# Shaping an antibody against ferrous iron transport protein A

Ferrous iron transport protein A from Gammaproteobacteria is a small protein belonging to a bacterial iron uptake system.

Target sequence: MSSHVNVQIPLPLAPRNQKLQVVNVTGRTETVKKLSSMGIMPNTMVEILQSADGNLIIGVGNSRIAIASSLAQKIIVQPN

The binder was an antibody Fv, with heavy chain (HC) and light chain (LC) variable domains, each numbered sequentially.

Starting design: VH: QVQLVQSGAEVKKPGSSVKVSCKASGYTISGFFMHWVRQAPGQGLEWIGYIFPLAGVLEYNQKFKDKATITADESTNTAYMELSSLRSEDTAVYYCARINPSSDYWGQGTLVTVSS VL: DIQMTQSPSTLSASVGDRVTITCSASSSVGNVHWYQQKPGKAPKLLIYTANKRASGVPARFSGSGSGTEFTLTISSLQPDDFATYYCHQPMFLPYTFGQGTKVEVK

Predicted structure:
Amino acid sequence: MSSHVNVQIPLPLAPRNQKLQVVNVTGRTETVKKLSSMGIMPNTMVEILQSADGNLIIGVGNSRIAIASSLAQKIIVQPN
Amino acid sequence: QVQLVQSGAEVKKPGSSVKVSCKASGYTISGFFMHWVRQAPGQGLEWIGYIFPLAGVLEYNQKFKDKATITADESTNTAYMELSSLRSEDTAVYYCARINPSSDYWGQGTLVTVSS
Amino acid sequence: DIQMTQSPSTLSASVGDRVTITCSASSSVGNVHWYQQKPGKAPKLLIYTANKRASGVPARFSGSGSGTEFTLTISSLQPDDFATYYCHQPMFLPYTFGQGTKVEVK
């Protein structure tokens, strides 16, 4: 019954222009603090607005944030 | 119908090892975090570590890094935790759990008793 | 490691009482989960993200707090609520639990 849309995946692999729920951030404490300061933490909603060369512009609340590919891969999301 | 069924209770001698299994049904383990948590008799809960097979992520509480080895077998949809060099203080109930932001599924627990 | 300290460790209460359990983190955390556990059973998620009830959890359970201070409240204690309650920070490795609060019959 589960589809691949229901699984948890690194943010760069997720569909664009779709609300996504953050499940976890898989980094060291300093990475977790950095992303948390941008509003990216478990149970928050994000959306990929643009992507190029593995760099993402994501929507977090009312903000748009640029995220490098290496950092974005640490953000695990699921469909809302 | 997500369900996590763990292997049965074990009685082990000090210095030996034990491998606890956690078989998942109702979902595919590769796309979800699987956590291991222990509870010594009369004590609280301690987080041991997790595995997220899809992204190849494996993290341990430093306290258990030389004690526990967490693996997953996607072909049997089963996670494992092996405890090595067992000592009496390793006596506890060990749980596997799929922990999500809004919902959890827990195995029934596996009692590991270490005594001579 | 972020230490989660619960107060009180044990609480004697009667059916109908308002019960308040607090959890203090040694440094700021983004959210806290609350678990209920009965003897011989796995923990059961009650409250996630400090203040949201998990599915099937009665409305008498509520959570509040932010930063380092969090509270679980049972507005009118029922017989089914005698159990041990744990707070848990799922934010920073290693994830940690409070030492537990046993709510028992007065």

The site ran from the target's loop at Asn6 to Pro10, across a strand carrying Val23 and Asn24, to a helix bearing Val32 and Lys33, with Asn43 and Ile76 alongside. All structures and binding effects described here were computed, and none was measured. Residues labelled HC or LC belong to the binder, and the rest to the target.

## The heavy chain loops and their light chain neighbours

The first candidate combined HC Val57Ala with LC Lys52Glu, and with both included, the binder was predicted to fall far behind the starting design. HC Val57 had rested against the target's Thr26, while LC Lys52 had only grazed Asn43. No reliable bound structure emerged, so the smaller side chain and the reversed charge could not be judged separately.

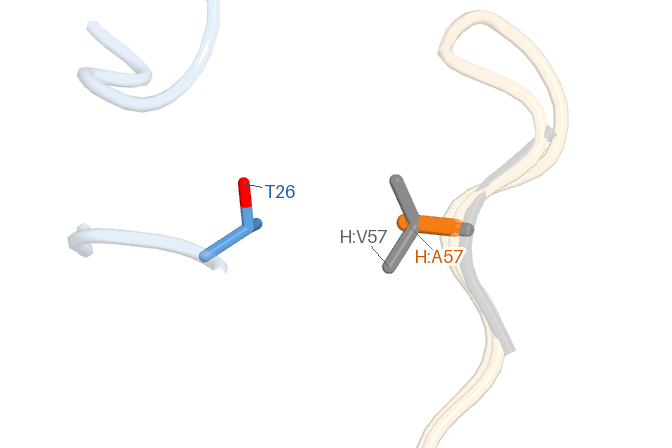
HC Val57Ala beside the target's Thr26, with the old side chain gray, the new one orange and target residues blue. Each close-up shows one of several predicted models, with close polar atoms joined by dashes; the discussion ignores those that don't recur across predictions.

Next came HC Asn100Asp, in CDR-H3, and predicted affinity improved. Both side chains hydrogen-bonded to the target's Gln8, but a charged carboxylate may accept that bond more strongly than an amide. Neighbouring HC Pro101 also gained packing against Gln21 and a backbone hydrogen bond to Asn43. This became the best design so far.

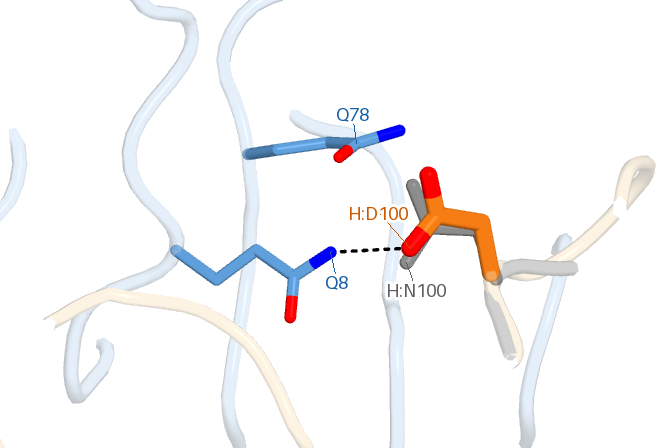
HC Asn100Asp with the target's Gln8 and Gln78.

The HC Tyr50Ser variant lost a great deal of predicted strength against that design. The CDR-H2 tyrosine had only brushed the target's Asn24 and Thr26, yet serine left the model without a dependable pose. Such light contact hardly explained the loss, though the ring may have supported the surrounding loops.

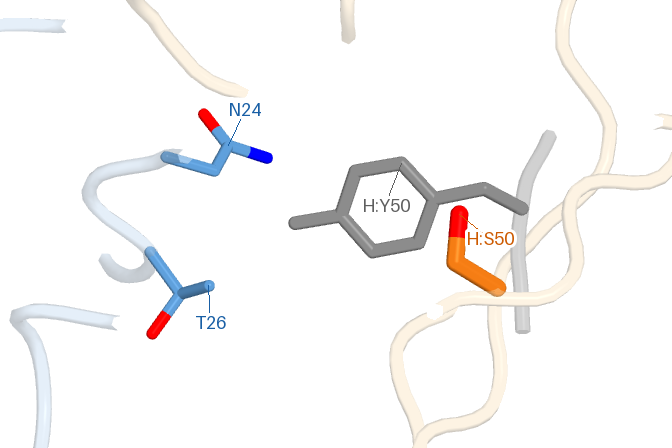
HC Tyr50Ser with the target's Asn24 and Thr26.

## CDR-L3 and CDR-H3

With LC Met91Lys, the binder was expected to bind far more weakly than the best design so far. The CDR-L3 methionine had lain against the target's Pro42, and the lysine version could not be placed with confidence. Lysine has a similar reach, but its charged tip probably suited this nonpolar contact poorly.

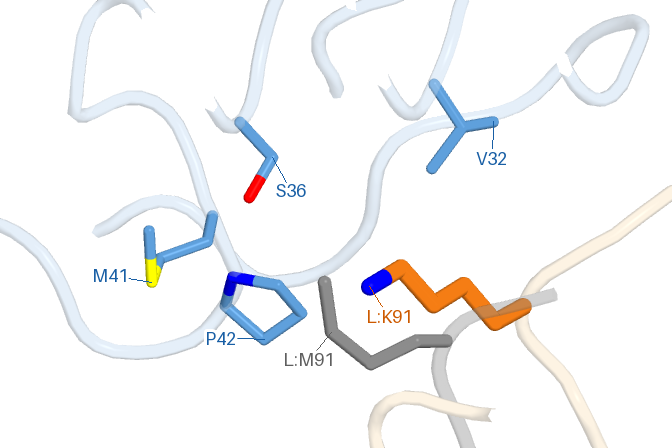
LC Met91Lys with the target's Val32, Ser36, Met41 and Pro42.

Another candidate paired LC Met91Lys with LC Leu93Lys, and predicted affinity dropped sharply. LC Leu93 had made only glancing contact with the target's Gly27 and Thr29, and the binding mode was again uncertain. Since LC Met91Lys was damaging alone, the pair revealed little about the second lysine.

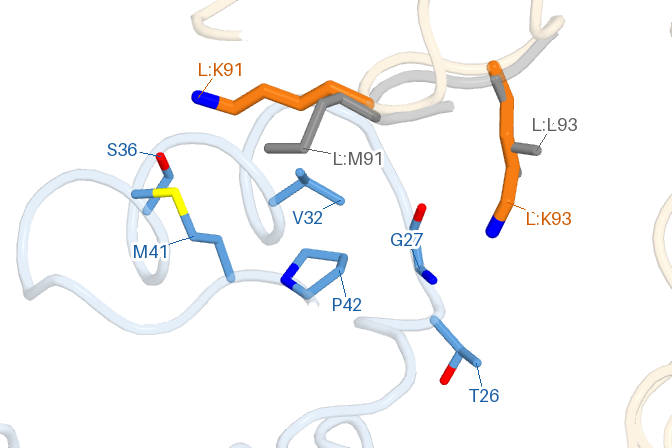
LC Met91Lys and Leu93Lys, laid onto the earlier design's pose, with target residues including Gly27, Met41 and Pro42.

The interaction made by HC Ser102Tyr was predicted to be much weaker than that of the best design so far. This CDR-H3 serine had sat just within reach of the target's Asn43. Tyrosine yielded no trustworthy complex, perhaps because there was too little room for a ring.

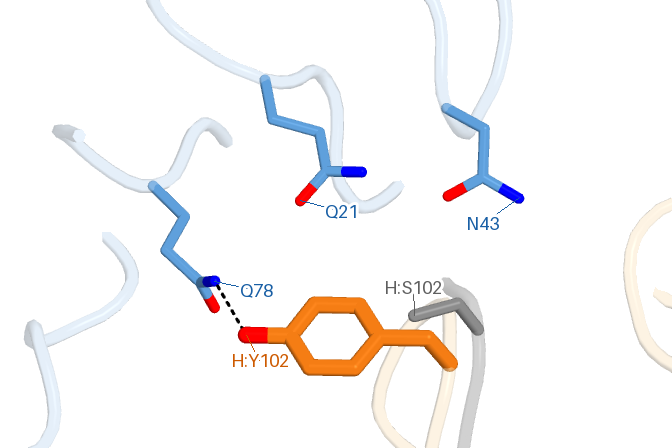
HC Ser102Tyr with the target's Gln21, Asn43 and Gln78.

## Around the target's Gln8 and Asn43

Carrying both HC Gly31Asn and HC Phe52His, the binder was predicted to outbind the best design so far. HC Asn31, in CDR-H1, kept glycine's backbone-to-backbone hydrogen bond with the target's Gln8, while adding packing on Val7 and a hydrogen bond to the Asn6 backbone. In CDR-H2, histidine gave up phenylalanine's contact with Ile76, but stayed against Gln8 and hydrogen-bonded to its backbone.

Nearby, HC Phe33 gained a backbone hydrogen bond to Gln8, HC Tyr50 bonded to Asn24, and HC Ala55 met Pro10. Polar side chains seemed to suit this loop's available backbone groups, although neither mutation could be credited alone. Both were carried forward.

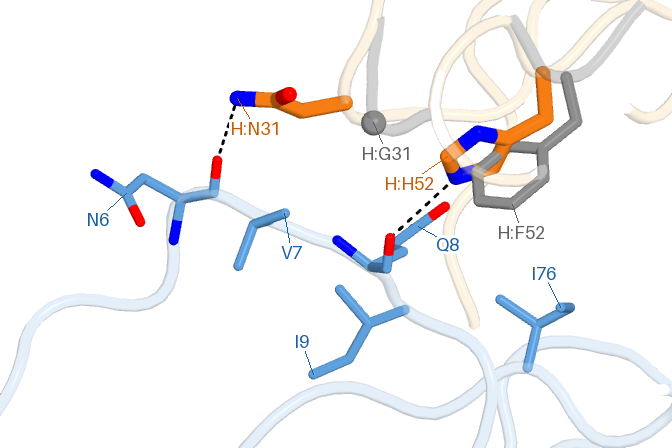
HC Gly31Asn and Phe52His with the target's Asn6, Val7, Gln8, Ile9 and Ile76.

LC Tyr48His followed, and predicted affinity stayed about the same. The framework tyrosine had packed against the target's Asn43, which the smaller histidine scarcely reached. That contact apparently contributed little, and tyrosine was kept.

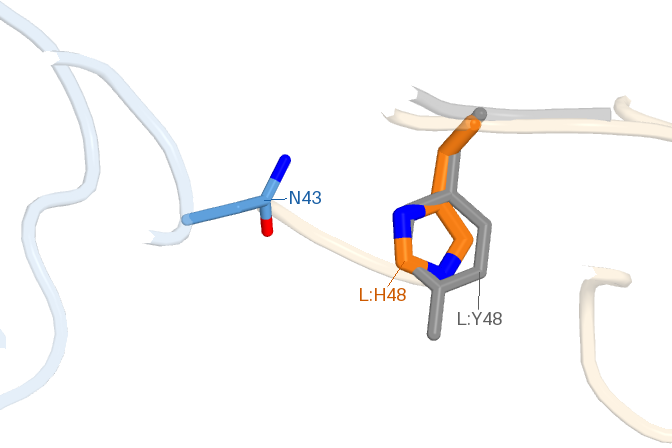
LC Tyr48His beside the target's Asn43.

## The central strand and the adjoining loop

The variant with HC Tyr50Leu and LC Tyr95Arg lost much of the predicted strength of the best design so far. Both tyrosines had hydrogen-bonded to the target's Asn24. Arginine preserved its bond, whereas leucine made no lasting target contact. New contacts from HC Glu59 to the Gly27 backbone and from LC Met91 to Val32 did not compensate. Losing either ring could have been responsible.

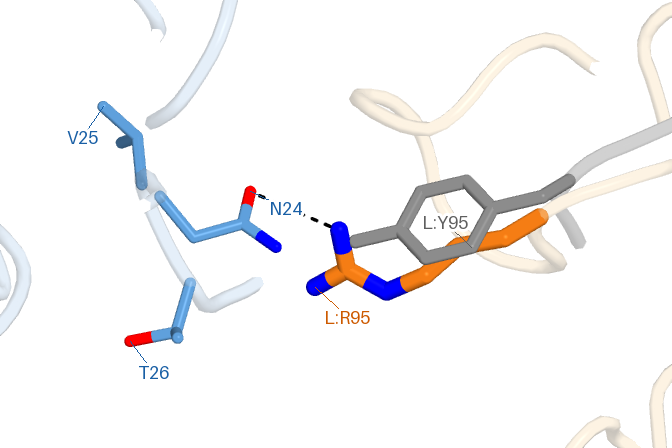
LC Tyr95Arg with the target's Asn24, Val25 and Thr26.

With HC Phe32Trp and HC Leu54Met together, the binder was expected to trail the best design so far by a wide margin. Tryptophan covered the target's Asn6, Val7 and Gln8, as phenylalanine had. Methionine traded leucine's faint contacts with Val7, Gln8 and Ile9 for packing on Ile9, Pro10 and Leu13. These fuller contacts did not explain the decline.

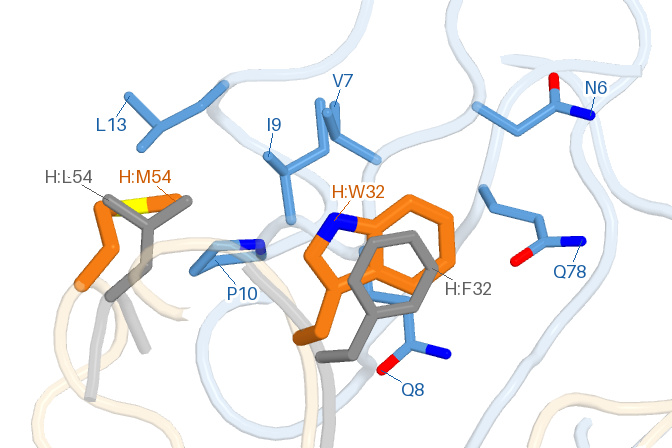
HC Phe32Trp and Leu54Met with target residues including Asn6 to Pro10 and Leu13.

LC Tyr95Thr was tried alone, and predicted affinity worsened greatly. Threonine also has a hydroxyl, but was probably too short to reach the target's Asn24: the hydrogen bond vanished, with no steady contact in its place. LC Tyr48 also left Asn43, while LC Met91 picked up Val32.

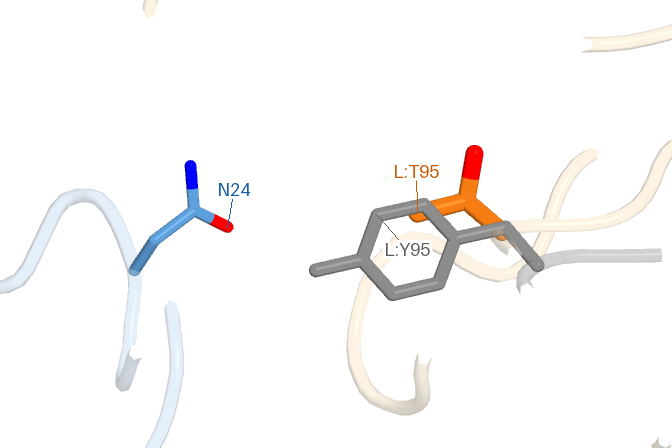
LC Tyr95Thr beside the target's Asn24.

The HC Leu54Ile variant made a weaker predicted interaction than the best design so far, by a more moderate margin. Leucine had skimmed the target's Val7, Gln8 and Ile9, and isoleucine skimmed only Ile9. Branching closer to the backbone may have fitted this CDR-H2 position less well.

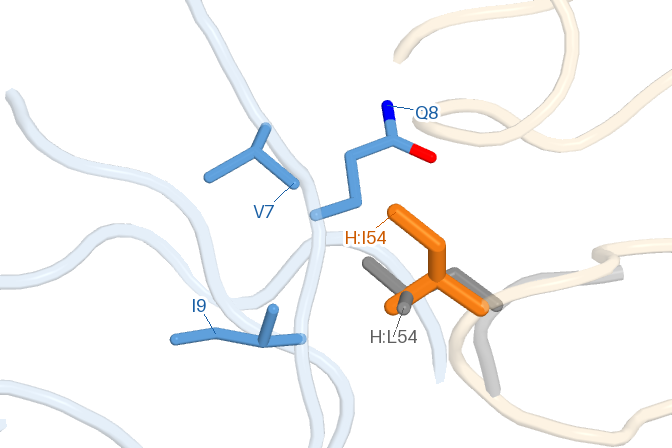
HC Leu54Ile with the target's Val7, Gln8 and Ile9.

With HC Phe33Thr, the binder was predicted to underperform the best design so far severely. This CDR-H1 ring had spanned the target's Val23, Asn24, Thr26 and Ile76, while its backbone bonded to Gln8. Threonine merely brushed Gln8 and Asn24. Packing was also lost between HC His52 and Gln8, LC Tyr48 and Asn43, and LC Met91 and Pro42, although LC Met91 gained Val32. The ring seemed to seat much of the interface.

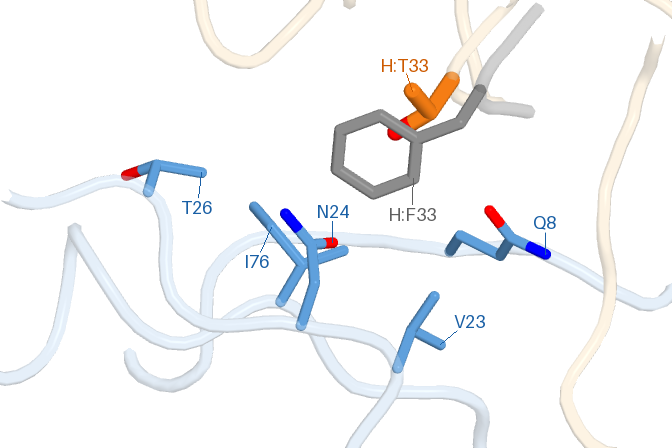
HC Phe33Thr with the target's Gln8, Val23, Asn24, Thr26 and Ile76.

HC Phe33Tyr was combined with HC Pro101Glu, and predicted affinity fell steeply. The proline had packed on the target's Gln21, Val23 and Gln78 and bonded to Asn43 through its backbone. No convincing pose was found. An added hydroxyl near Val23 and Ile76, or a flexible, charged replacement for proline, could each have been disruptive.

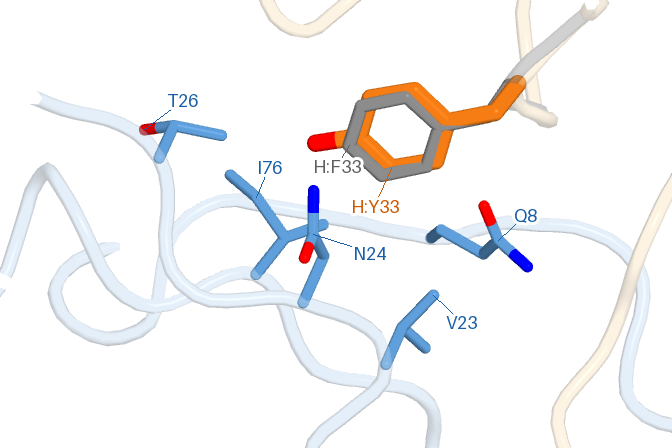
HC Phe33Tyr, laid onto the earlier design's pose, with the target's Gln8, Val23, Asn24, Thr26 and Ile76.

The variant with LC Leu93Lys alone gained predicted strength over the best design so far. Where leucine had hovered near the target's Gly27 and Thr29, lysine hydrogen-bonded to the Val25 backbone, plausibly offering its amine to a carbonyl. HC Glu59 gained packing on Thr26 and a bond to the Gly27 backbone, and LC Met91 reached Ser36.

In exchange, hydrogen bonds from HC Tyr50 to Asn24 and LC Thr49 to Asn43 disappeared, as did LC Tyr48's packing on Asn43. The mutation was kept, and its benefit suggested that LC Met91Lys had caused the earlier double mutant's loss.

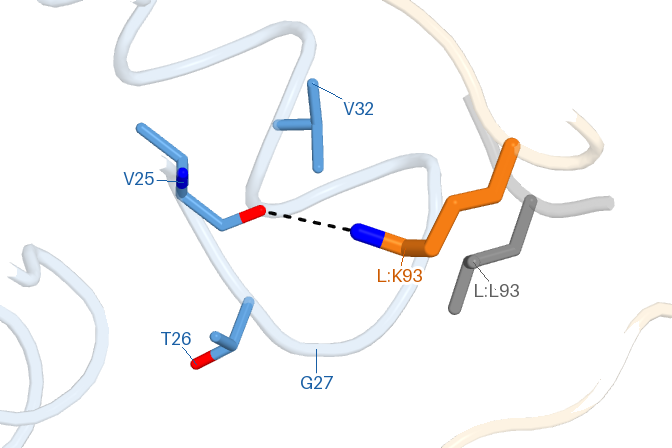
LC Leu93Lys with the target's Val25, Thr26, Gly27 and Val32.

## The assembled interface

The best design overall carried HC Gly31Asn, HC Phe52His, HC Asn100Asp and LC Leu93Lys. It was predicted to bind far better than the starting design, with a confidently modelled interface.

Final design: VH: QVQLVQSGAEVKKPGSSVKVSCKASGYTISNFFMHWVRQAPGQGLEWIGYIHPLAGVLEYNQKFKDKATITADESTNTAYMELSSLRSEDTAVYYCARIDPSSDYWGQGTLVTVSS VL: DIQMTQSPSTLSASVGDRVTITCSASSSVGNVHWYQQKPGKAPKLLIYTANKRASGVPARFSGSGSGTEFTLTISSLQPDDFATYYCHQPMFKPYTFGQGTKVEVK

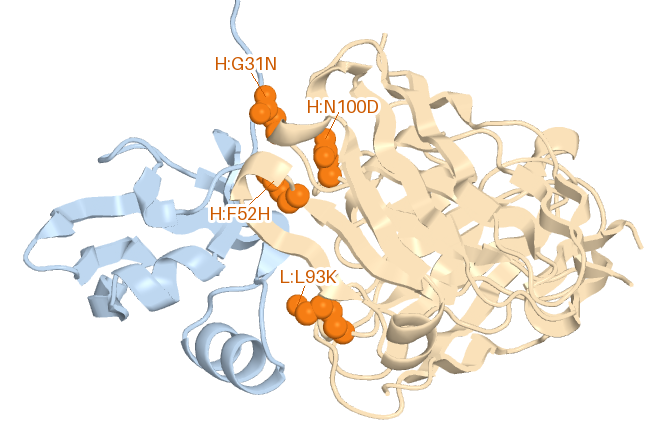
The final complex, with the target pale blue, the binder pale orange and side chains that differ from the start as orange spheres.

## What this target wants

The predictions favored a nonpolar centre: phenylalanine at HC 33 over the target's Val23 and Ile76, and methionine at LC 91 near Met41. HC Phe32, HC Pro101 and LC Phe92 supplied further packing, though none was changed alone.

Around that centre, they favored well-placed hydrogen bonds: aspartate at HC 100 for Gln8, asparagine at HC 31 together with histidine at HC 52 for the same target loop, tyrosine at LC 95 for Asn24, and lysine at LC 93 for the Val25 backbone. LC 48 tolerated histidine, while HC 54 preferred leucine to isoleucine.

The changes they most clearly disfavored were replacing the rings at HC 33, HC 50 or LC 95 with small polar residues, putting lysine's charge at LC 91, and adding tyrosine's bulk at HC 102.